Reading a minibinder interface, swap by swap

The binder covers a charge-rich patch of helices and adjoining loops on its target, a bacterial ATP-binding cassette domain-containing protein. All structures and outcomes here come from computer models, and none has been checked at the bench.

Target: MSEPARSPSSLELDLPEGALVVLVGPSGSGKSTFARKHFLATEIISSDFCRGLVGDDESDQTASKDAFDVLRLVTEKRLGAGRLTVVDATSVRSEHRAALLALATRHRAPAVAIVFDLPADMCFERNELRRDRGVLRQVVREQVADLRQGLDGLLTEGFRQAYVLSSAEQVDVATVRRTGPVDSRR

Starting binder: SELREMNAIGDVIERRITKPQFEALDKLTYEFATAKDFGDAEGTAQAAANYRAAVANAKGVSGETKALQQELLARMKTYPFDLDSDDPDSRRRR

Structure prediction before any mutation:
């Protein structure tokens, strides 16, 4: 008889109805590809998409404040309507997660983190393959450090669950299962 | 590409300074890129000033290496970082 929890087969990610799903990982870790694979385009709210909406030039970084305002507004409206929302806007910074968690708390939405804790050298290589707007290896290194430093504290921040994907294989084989609002009753 | 050249400069610097010095510059580089990506002009300027001060005050670092550090900073000022982008498996997208 085996425990059903956290074996290598814990590659099934259980997402409650109406959840806020926060993707956490450094540049080059595969967050956006994973999101497109497992979620509807209307469920995914990314900072890049919001920057495109508020500004005509993503390299104009003065649009970032407005982009985050739009991102939070759309997220809040979706959570208030009980719709599952995937946010692909946060590197590894806890202050950005705190703002999103506050929205989930306000609307009684469960919050789930999906963490991309991949080897830094893999993230370096993927990031260098970007045709524009990649980030320096030094920046990716620090993002990985921030991620790993904050990893153990995610549940204390207010996430109901934190799923950690620690290899490209785990990312490839992971599946998402949508669960009902069973736990919302008590 | 510009990113590959900047990373190459960073690799040369890393081999020529102590690990604590490089780790300090890594943190300043991250602060700069973060502030720039979020459109924080004052934070960007402050992080650049902090970087220049760290370069100027570094002990045991050659003038040639300090010049590389300042060149890397100058390139970072013009390069459009994207810390929260889509997965870059093959390219940037919207």

Every swap is in the binder, and each design is compared with the parent sequence, the best one so far.

1. Problem: What follows from K to Q at position 36 (helix 2) and L to K at 72 (helix 4)? Solution: The modelled interface deteriorates sharply. K36 hydrogen-bonded to target Q61, while L72 grazed target L136. The new design has no reliable placement, so contacts cannot explain the loss.

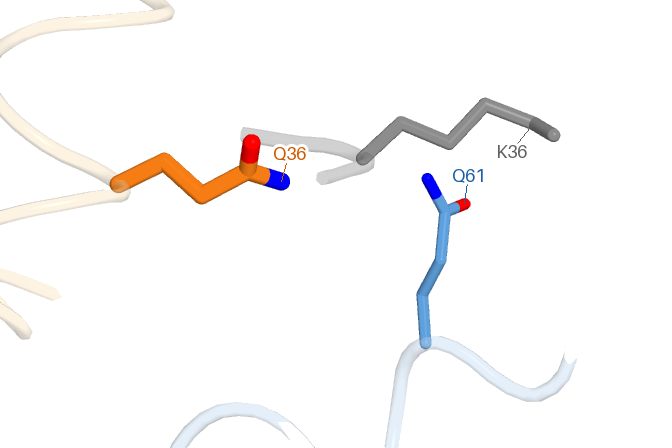
K to Q at 36 near target Q61, overlaid on the parent's pose, with the old side chain gray, the new orange and target residues blue. Here and below, any dashes link polar atoms that lie close in one sampled model; the discussion ignores those that don't recur across predictions.

2. Problem: How do D to G at position 37 (helix 2) and F to L at loop position 81 fare? Solution: Computed binding goes far down. Position 37 loses its backbone hydrogen bond to target S64, and L81 gives up the ring's packing against target V135 and L136. Flexible glycine and lost nonpolar contact may both contribute.

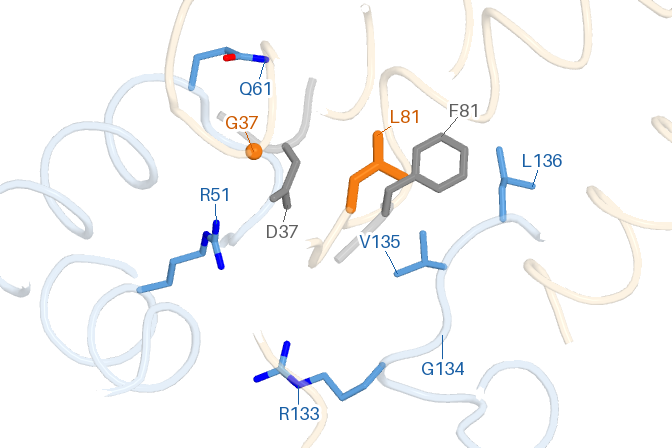
Swaps at 37 and 81 near target R51, Q61, V135 and L136.

3. Problem: What about D to A at position 26 and Y to R at 30, in helix 2, with G to P at 39 just beyond? Solution: The design is predicted to bind much more weakly. D26 paired with target R141, and Y30 lay against target V139 and hydrogen-bonded to D146. No trustworthy pose emerges, leaving the cause open.

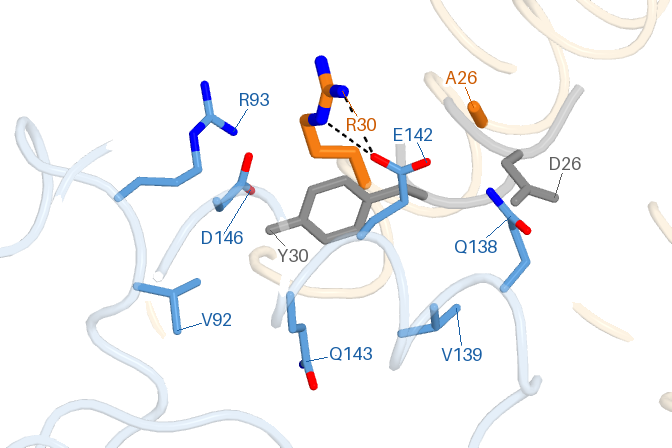
Swaps at 26 and 30 near target V139, E142 and D146.

4. Problem: What happens with F to A at position 38 and G to E at 39, where helix 2 ends? Solution: Computed binding goes down. Both new residues hydrogen-bond to target S64, but that apparently cannot replace the phenyl ring's packing against target F68 and H96.

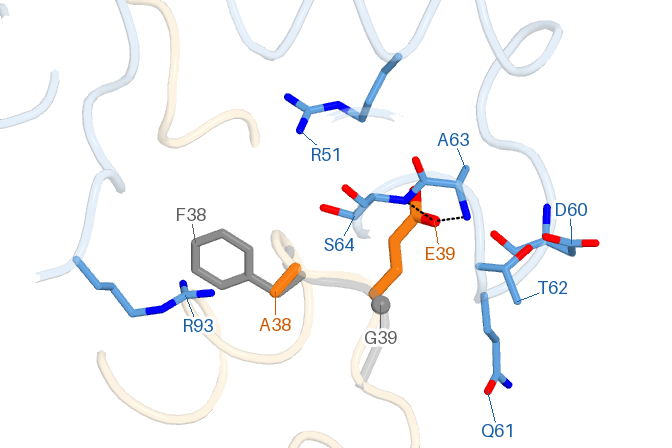
Swaps at 38 and 39 near target Q61 and S64.

5. Problem: How does the binder take D to Q at position 26, with loop swaps A to S at 58 and L to M at 83? Solution: The modelled interface improves greatly, and this becomes the parent sequence. D26 attracted target R141 but faced the like charge of E142; neutral glutamine hydrogen-bonds to both. M83 keeps the packing on target V135 and V139 and adds a backbone bond to Q143, while position 58 stays out of contact. Relieved repulsion is a plausible reason, though no swap is isolated.

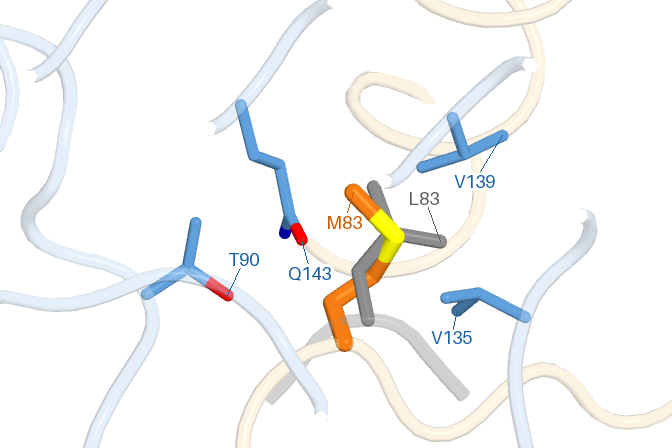
L to M at 83 near target V135, V139 and Q143.

6. Problem: What do S to W at position 90 and R to N at 92 do in helix 5? Solution: Computed binding is essentially unchanged, and the parent sequence stays. R92 sat near the like charge of target R36, which S90 only brushed. Neither replacement makes lasting contact, suggesting these sites are peripheral.

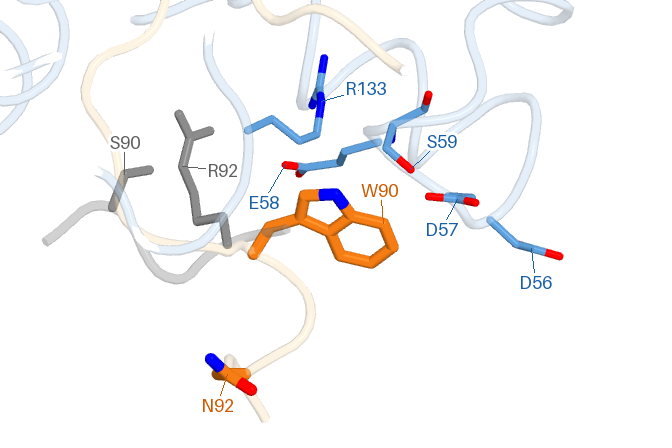
Swaps at 90 and 92 near target E58 and R133, with the parent overlaid on the new pose.

7. Problem: And K to S at position 27 (helix 2), with P to Q at loop position 88? Solution: The modelled interface holds about level, so neither swap is kept. The salt bridge from K27 to target E142 disappears and seems dispensable, although small packing gains elsewhere may compensate. Position 88 only skims the target either way.

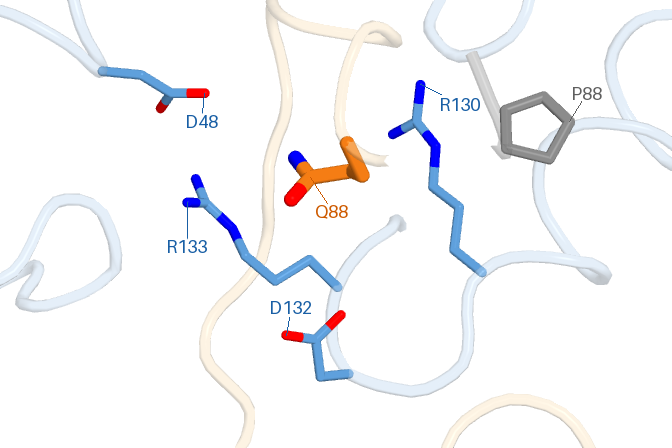
P to Q at 88 near target R130 and D132, with the parent overlaid on the new pose.

8. Problem: What comes of Y to W at position 30, L to V at 72 and F to M at 81? Solution: Much weaker binding is predicted. Tryptophan keeps most of tyrosine's packing but, lacking the hydroxyl, loses the bond to target D146, a possible cause. V72 remains marginal, and M81 still lies against target V135 and L136.

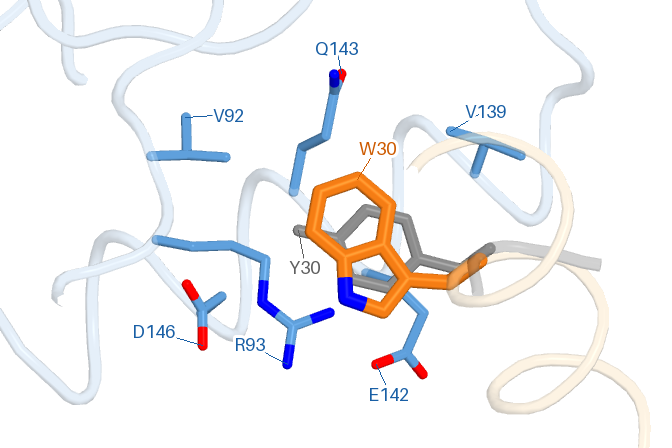
Y to W at 30 near target V139, Q143 and D146.

9. Problem: Where do L to F at position 3 (helix 1), F to M at 22 (helix 2) and R to K at 91 (helix 5) lead? Solution: The modelled interface deteriorates badly. The bulkier F3 trades target L136 for N127 and E128, and nearby N7 loses its bond to target E128. M22 leaves target Q138, and K91 has no stable partner. Disturbed packing may be responsible.

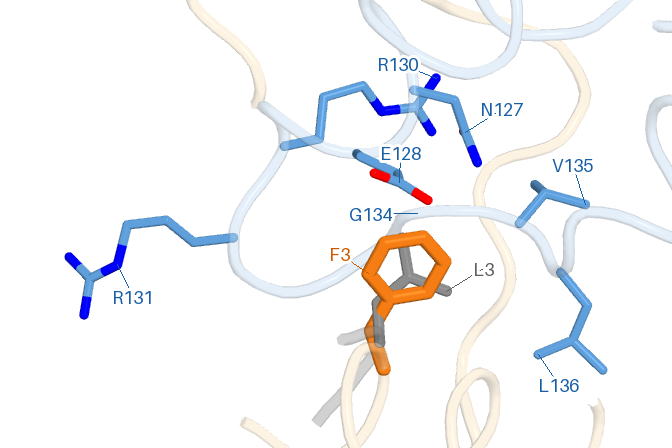
L to F at 3 near target N127, E128 and L136.

10. Problem: What results from F to M at position 22, Q to L at 26 and D to N at loop position 84? Solution: Computed binding drops steeply. M22 touches target Q138 this time, and N84 keeps polar contacts around target T90. Leucine, however, cannot make glutamine's hydrogen bonds to target R141 and E142, which probably matters.

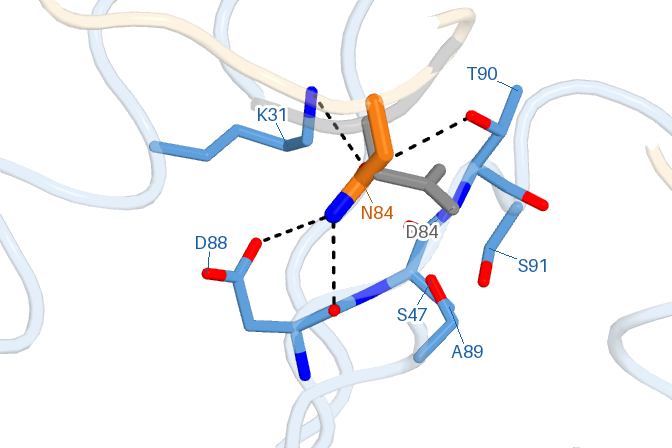
D to N at 84 near target K31, D88 and T90.

11. Problem: How do K to D at position 27, F to W at 81 and R to N at 93 (helix 5) play out? Solution: The design is predicted to bind more weakly. D27 puts an acid beside target E142, and N93 forfeits a salt bridge to target D48. W81 extends its packing to target V139 but loses a backbone bond to R133. Since serine was tolerated at 27, repulsion may matter more there than the missing lysine.

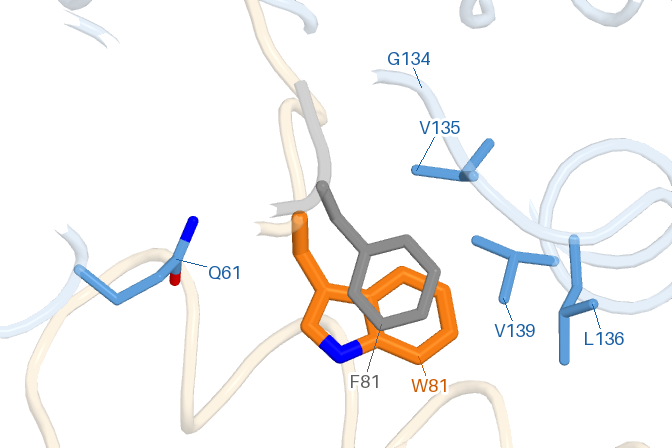
F to W at 81 near target V135, L136 and V139.

12. Problem: What is the effect of D to E at position 11 (helix 1), Q to K at 26 and A to M at 41 (helix 3)? Solution: The modelled interface deteriorates markedly. E11 preserves the salt bridge to target R137, and M41 reaches target Q61. K26 pairs with target E142 but no longer hydrogen-bonds to R141; a charge of either sign may be awkward beside this opposed pair.

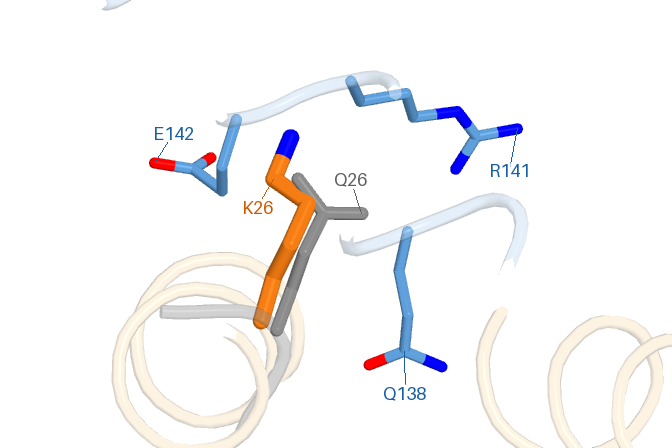
Q to K at 26 near target R141 and E142.

13. Problem: What about M to I at position 6 and E to Q at 14, in helix 1, plus R to Y at 92? Solution: Computed binding goes down a long way. I6 still meets target L136, and Y92 hardly reaches the surface. Neutralizing position 14 removes its salt bridge to target R141, the likeliest explanation.

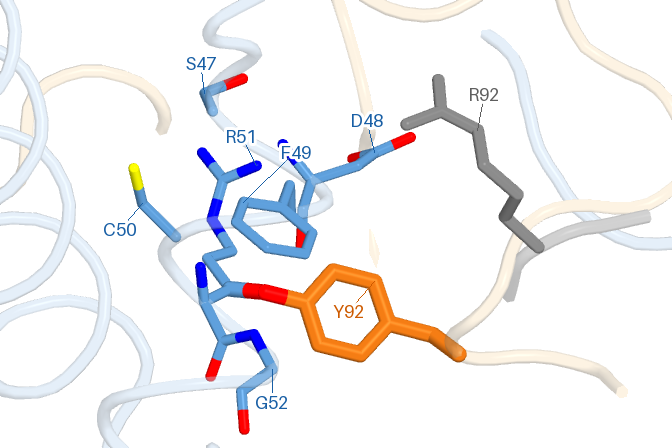
R to Y at 92 near target D48, F49 and G52, with the parent overlaid on the new pose.

14. Problem: How does the loop respond to D to P at position 82 and S to K at 85? Solution: This design is predicted to bind more tightly and becomes the parent sequence. The binder shifts, and K85 exchanges serine's backbone bond to target R130 for packing against acidic E58. P82 gives up aspartate's contacts, including a salt bridge to target R130, but escapes the like charge of D48. Proline may also stiffen the loop; the swaps' shares are unresolved.

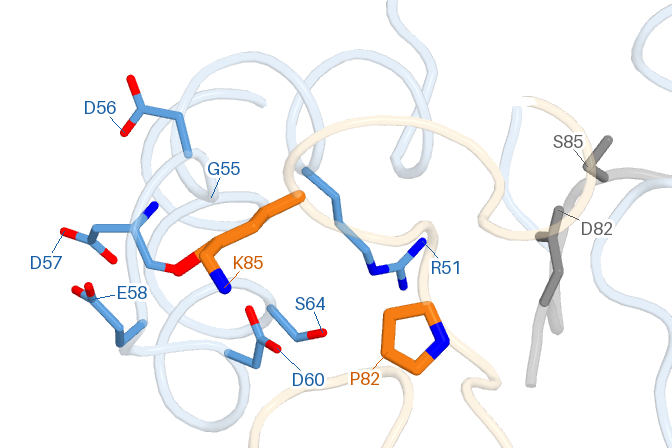
Swaps at 82 and 85 near target D56, D57 and E58, with the parent overlaid on the new pose.

15. Problem: What follows from L to A at position 3, Y to R at loop position 79 and S to P at 90? Solution: The modelled interface deteriorates. In a shifted pose, A3 no longer reaches target V135 and L136, and R79 loses tyrosine's packing and hydrogen bond at target G134. Position 90 remains unengaged, so the loosened grip on this target loop probably counts most.

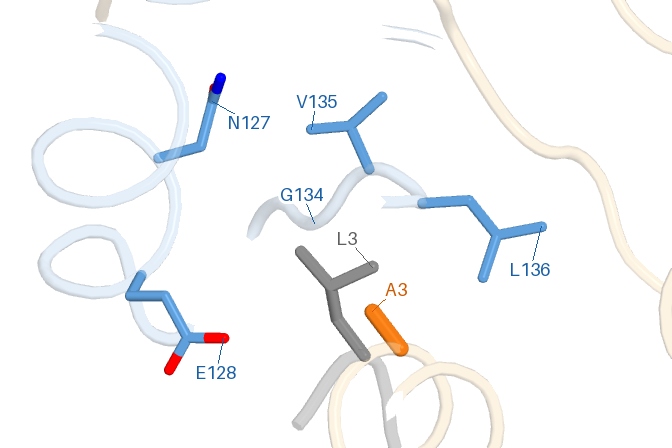
L to A at 3 near target G134, V135 and L136.

16. Problem: How do F to E at position 38 and K to S at 85 fare? Solution: Computed binding goes down as the pose moves. E38 hydrogen-bonds to target H96 but abandons F68, again suggesting that polar contact is a poor substitute for the ring. S85 also lets go of target E58.

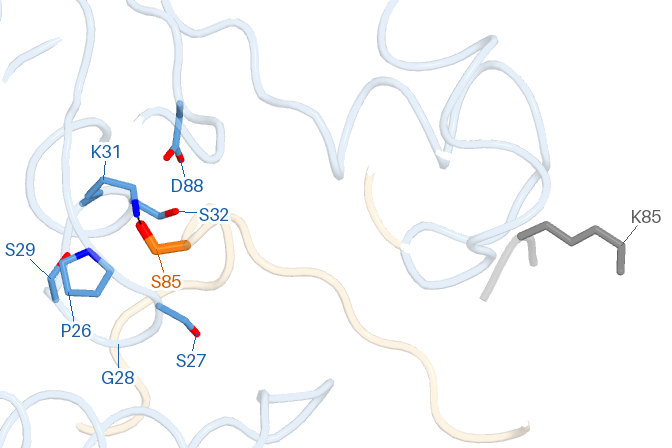
K to S at 85 near target S27, G28 and S32, with the parent overlaid on the new pose.

17. Problem: What happens in helix 2 with Q to Y at position 26 and T to I at 29? Solution: The design is predicted to bind far more weakly. Y26 leaves target R141 and E142 for L136, and I29 cannot make threonine's hydrogen bond to target Q138. The binder shifts, and its E14 parts from target R141. This polar patch seems ill suited to greasier side chains.

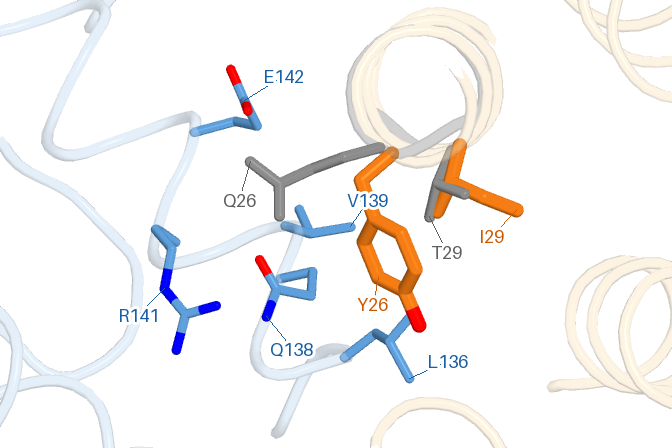
Swaps at 26 and 29 near target Q138, R141 and E142.

18. Problem: And F to R at position 22, with Q to M at 26? Solution: The modelled interface deteriorates severely. R22 loses the ring's contact with target Q138. M26 packs against target Q138 and R141 without glutamine's hydrogen bonds, and binder K27 loses its salt bridge to target E142. Similar size apparently does not replace an amide.

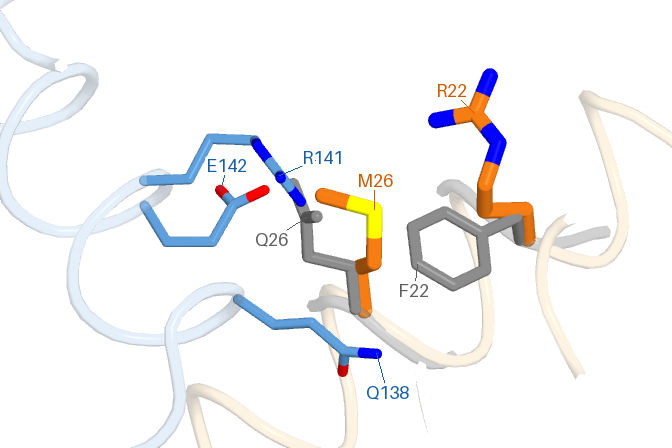
Swaps at 22 and 26 near target Q138, R141 and E142.

The best overall is design 14, which includes the swaps of design 5. Its modelled interface is confident and far better than the starting one.

Final binder: SELREMNAIGDVIERRITKPQFEALQKLTYEFATAKDFGDAEGTAQAAANYRAAVANSKGVSGETKALQQELLARMKTYPFPMDKDDPDSRRRR

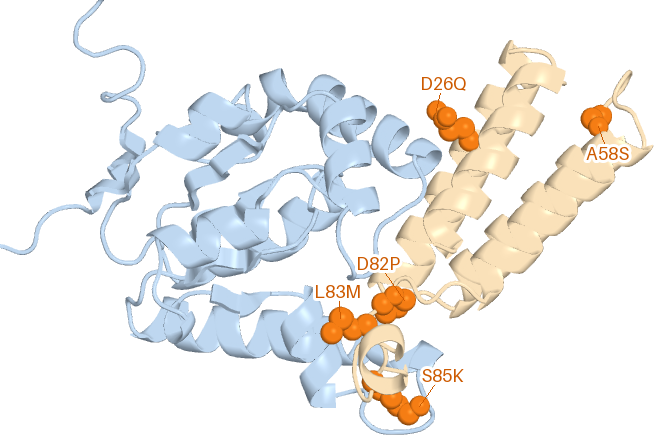
The final complex, with the target pale blue, the binder pale orange and side chains that differ from the start as orange spheres.

What does this target want? Since swaps always came in groups, the lessons are inferences. The predictions favor a neutral amide at binder position 26, hydrogen-bonding to both target R141 and E142, flanked by T29 for target Q138 and Y30 for target D146. They favor acids at 11 and 14 facing target R137 and R141, and phenyl rings at 22, against target Q138, and at 38, against target F68 and H96. Binder L3, M6, M76 and Y79 supply packing along the target loop from G134 to L136. The binder's own loop does best with P82 and K85 together, and with F81 retained, although that ring has no steady contact in the final pose. The predictions disfavor charged or hydrophobic replacements at 26, an acid at 27, and giving up aromatic packing for a polar contact at 38.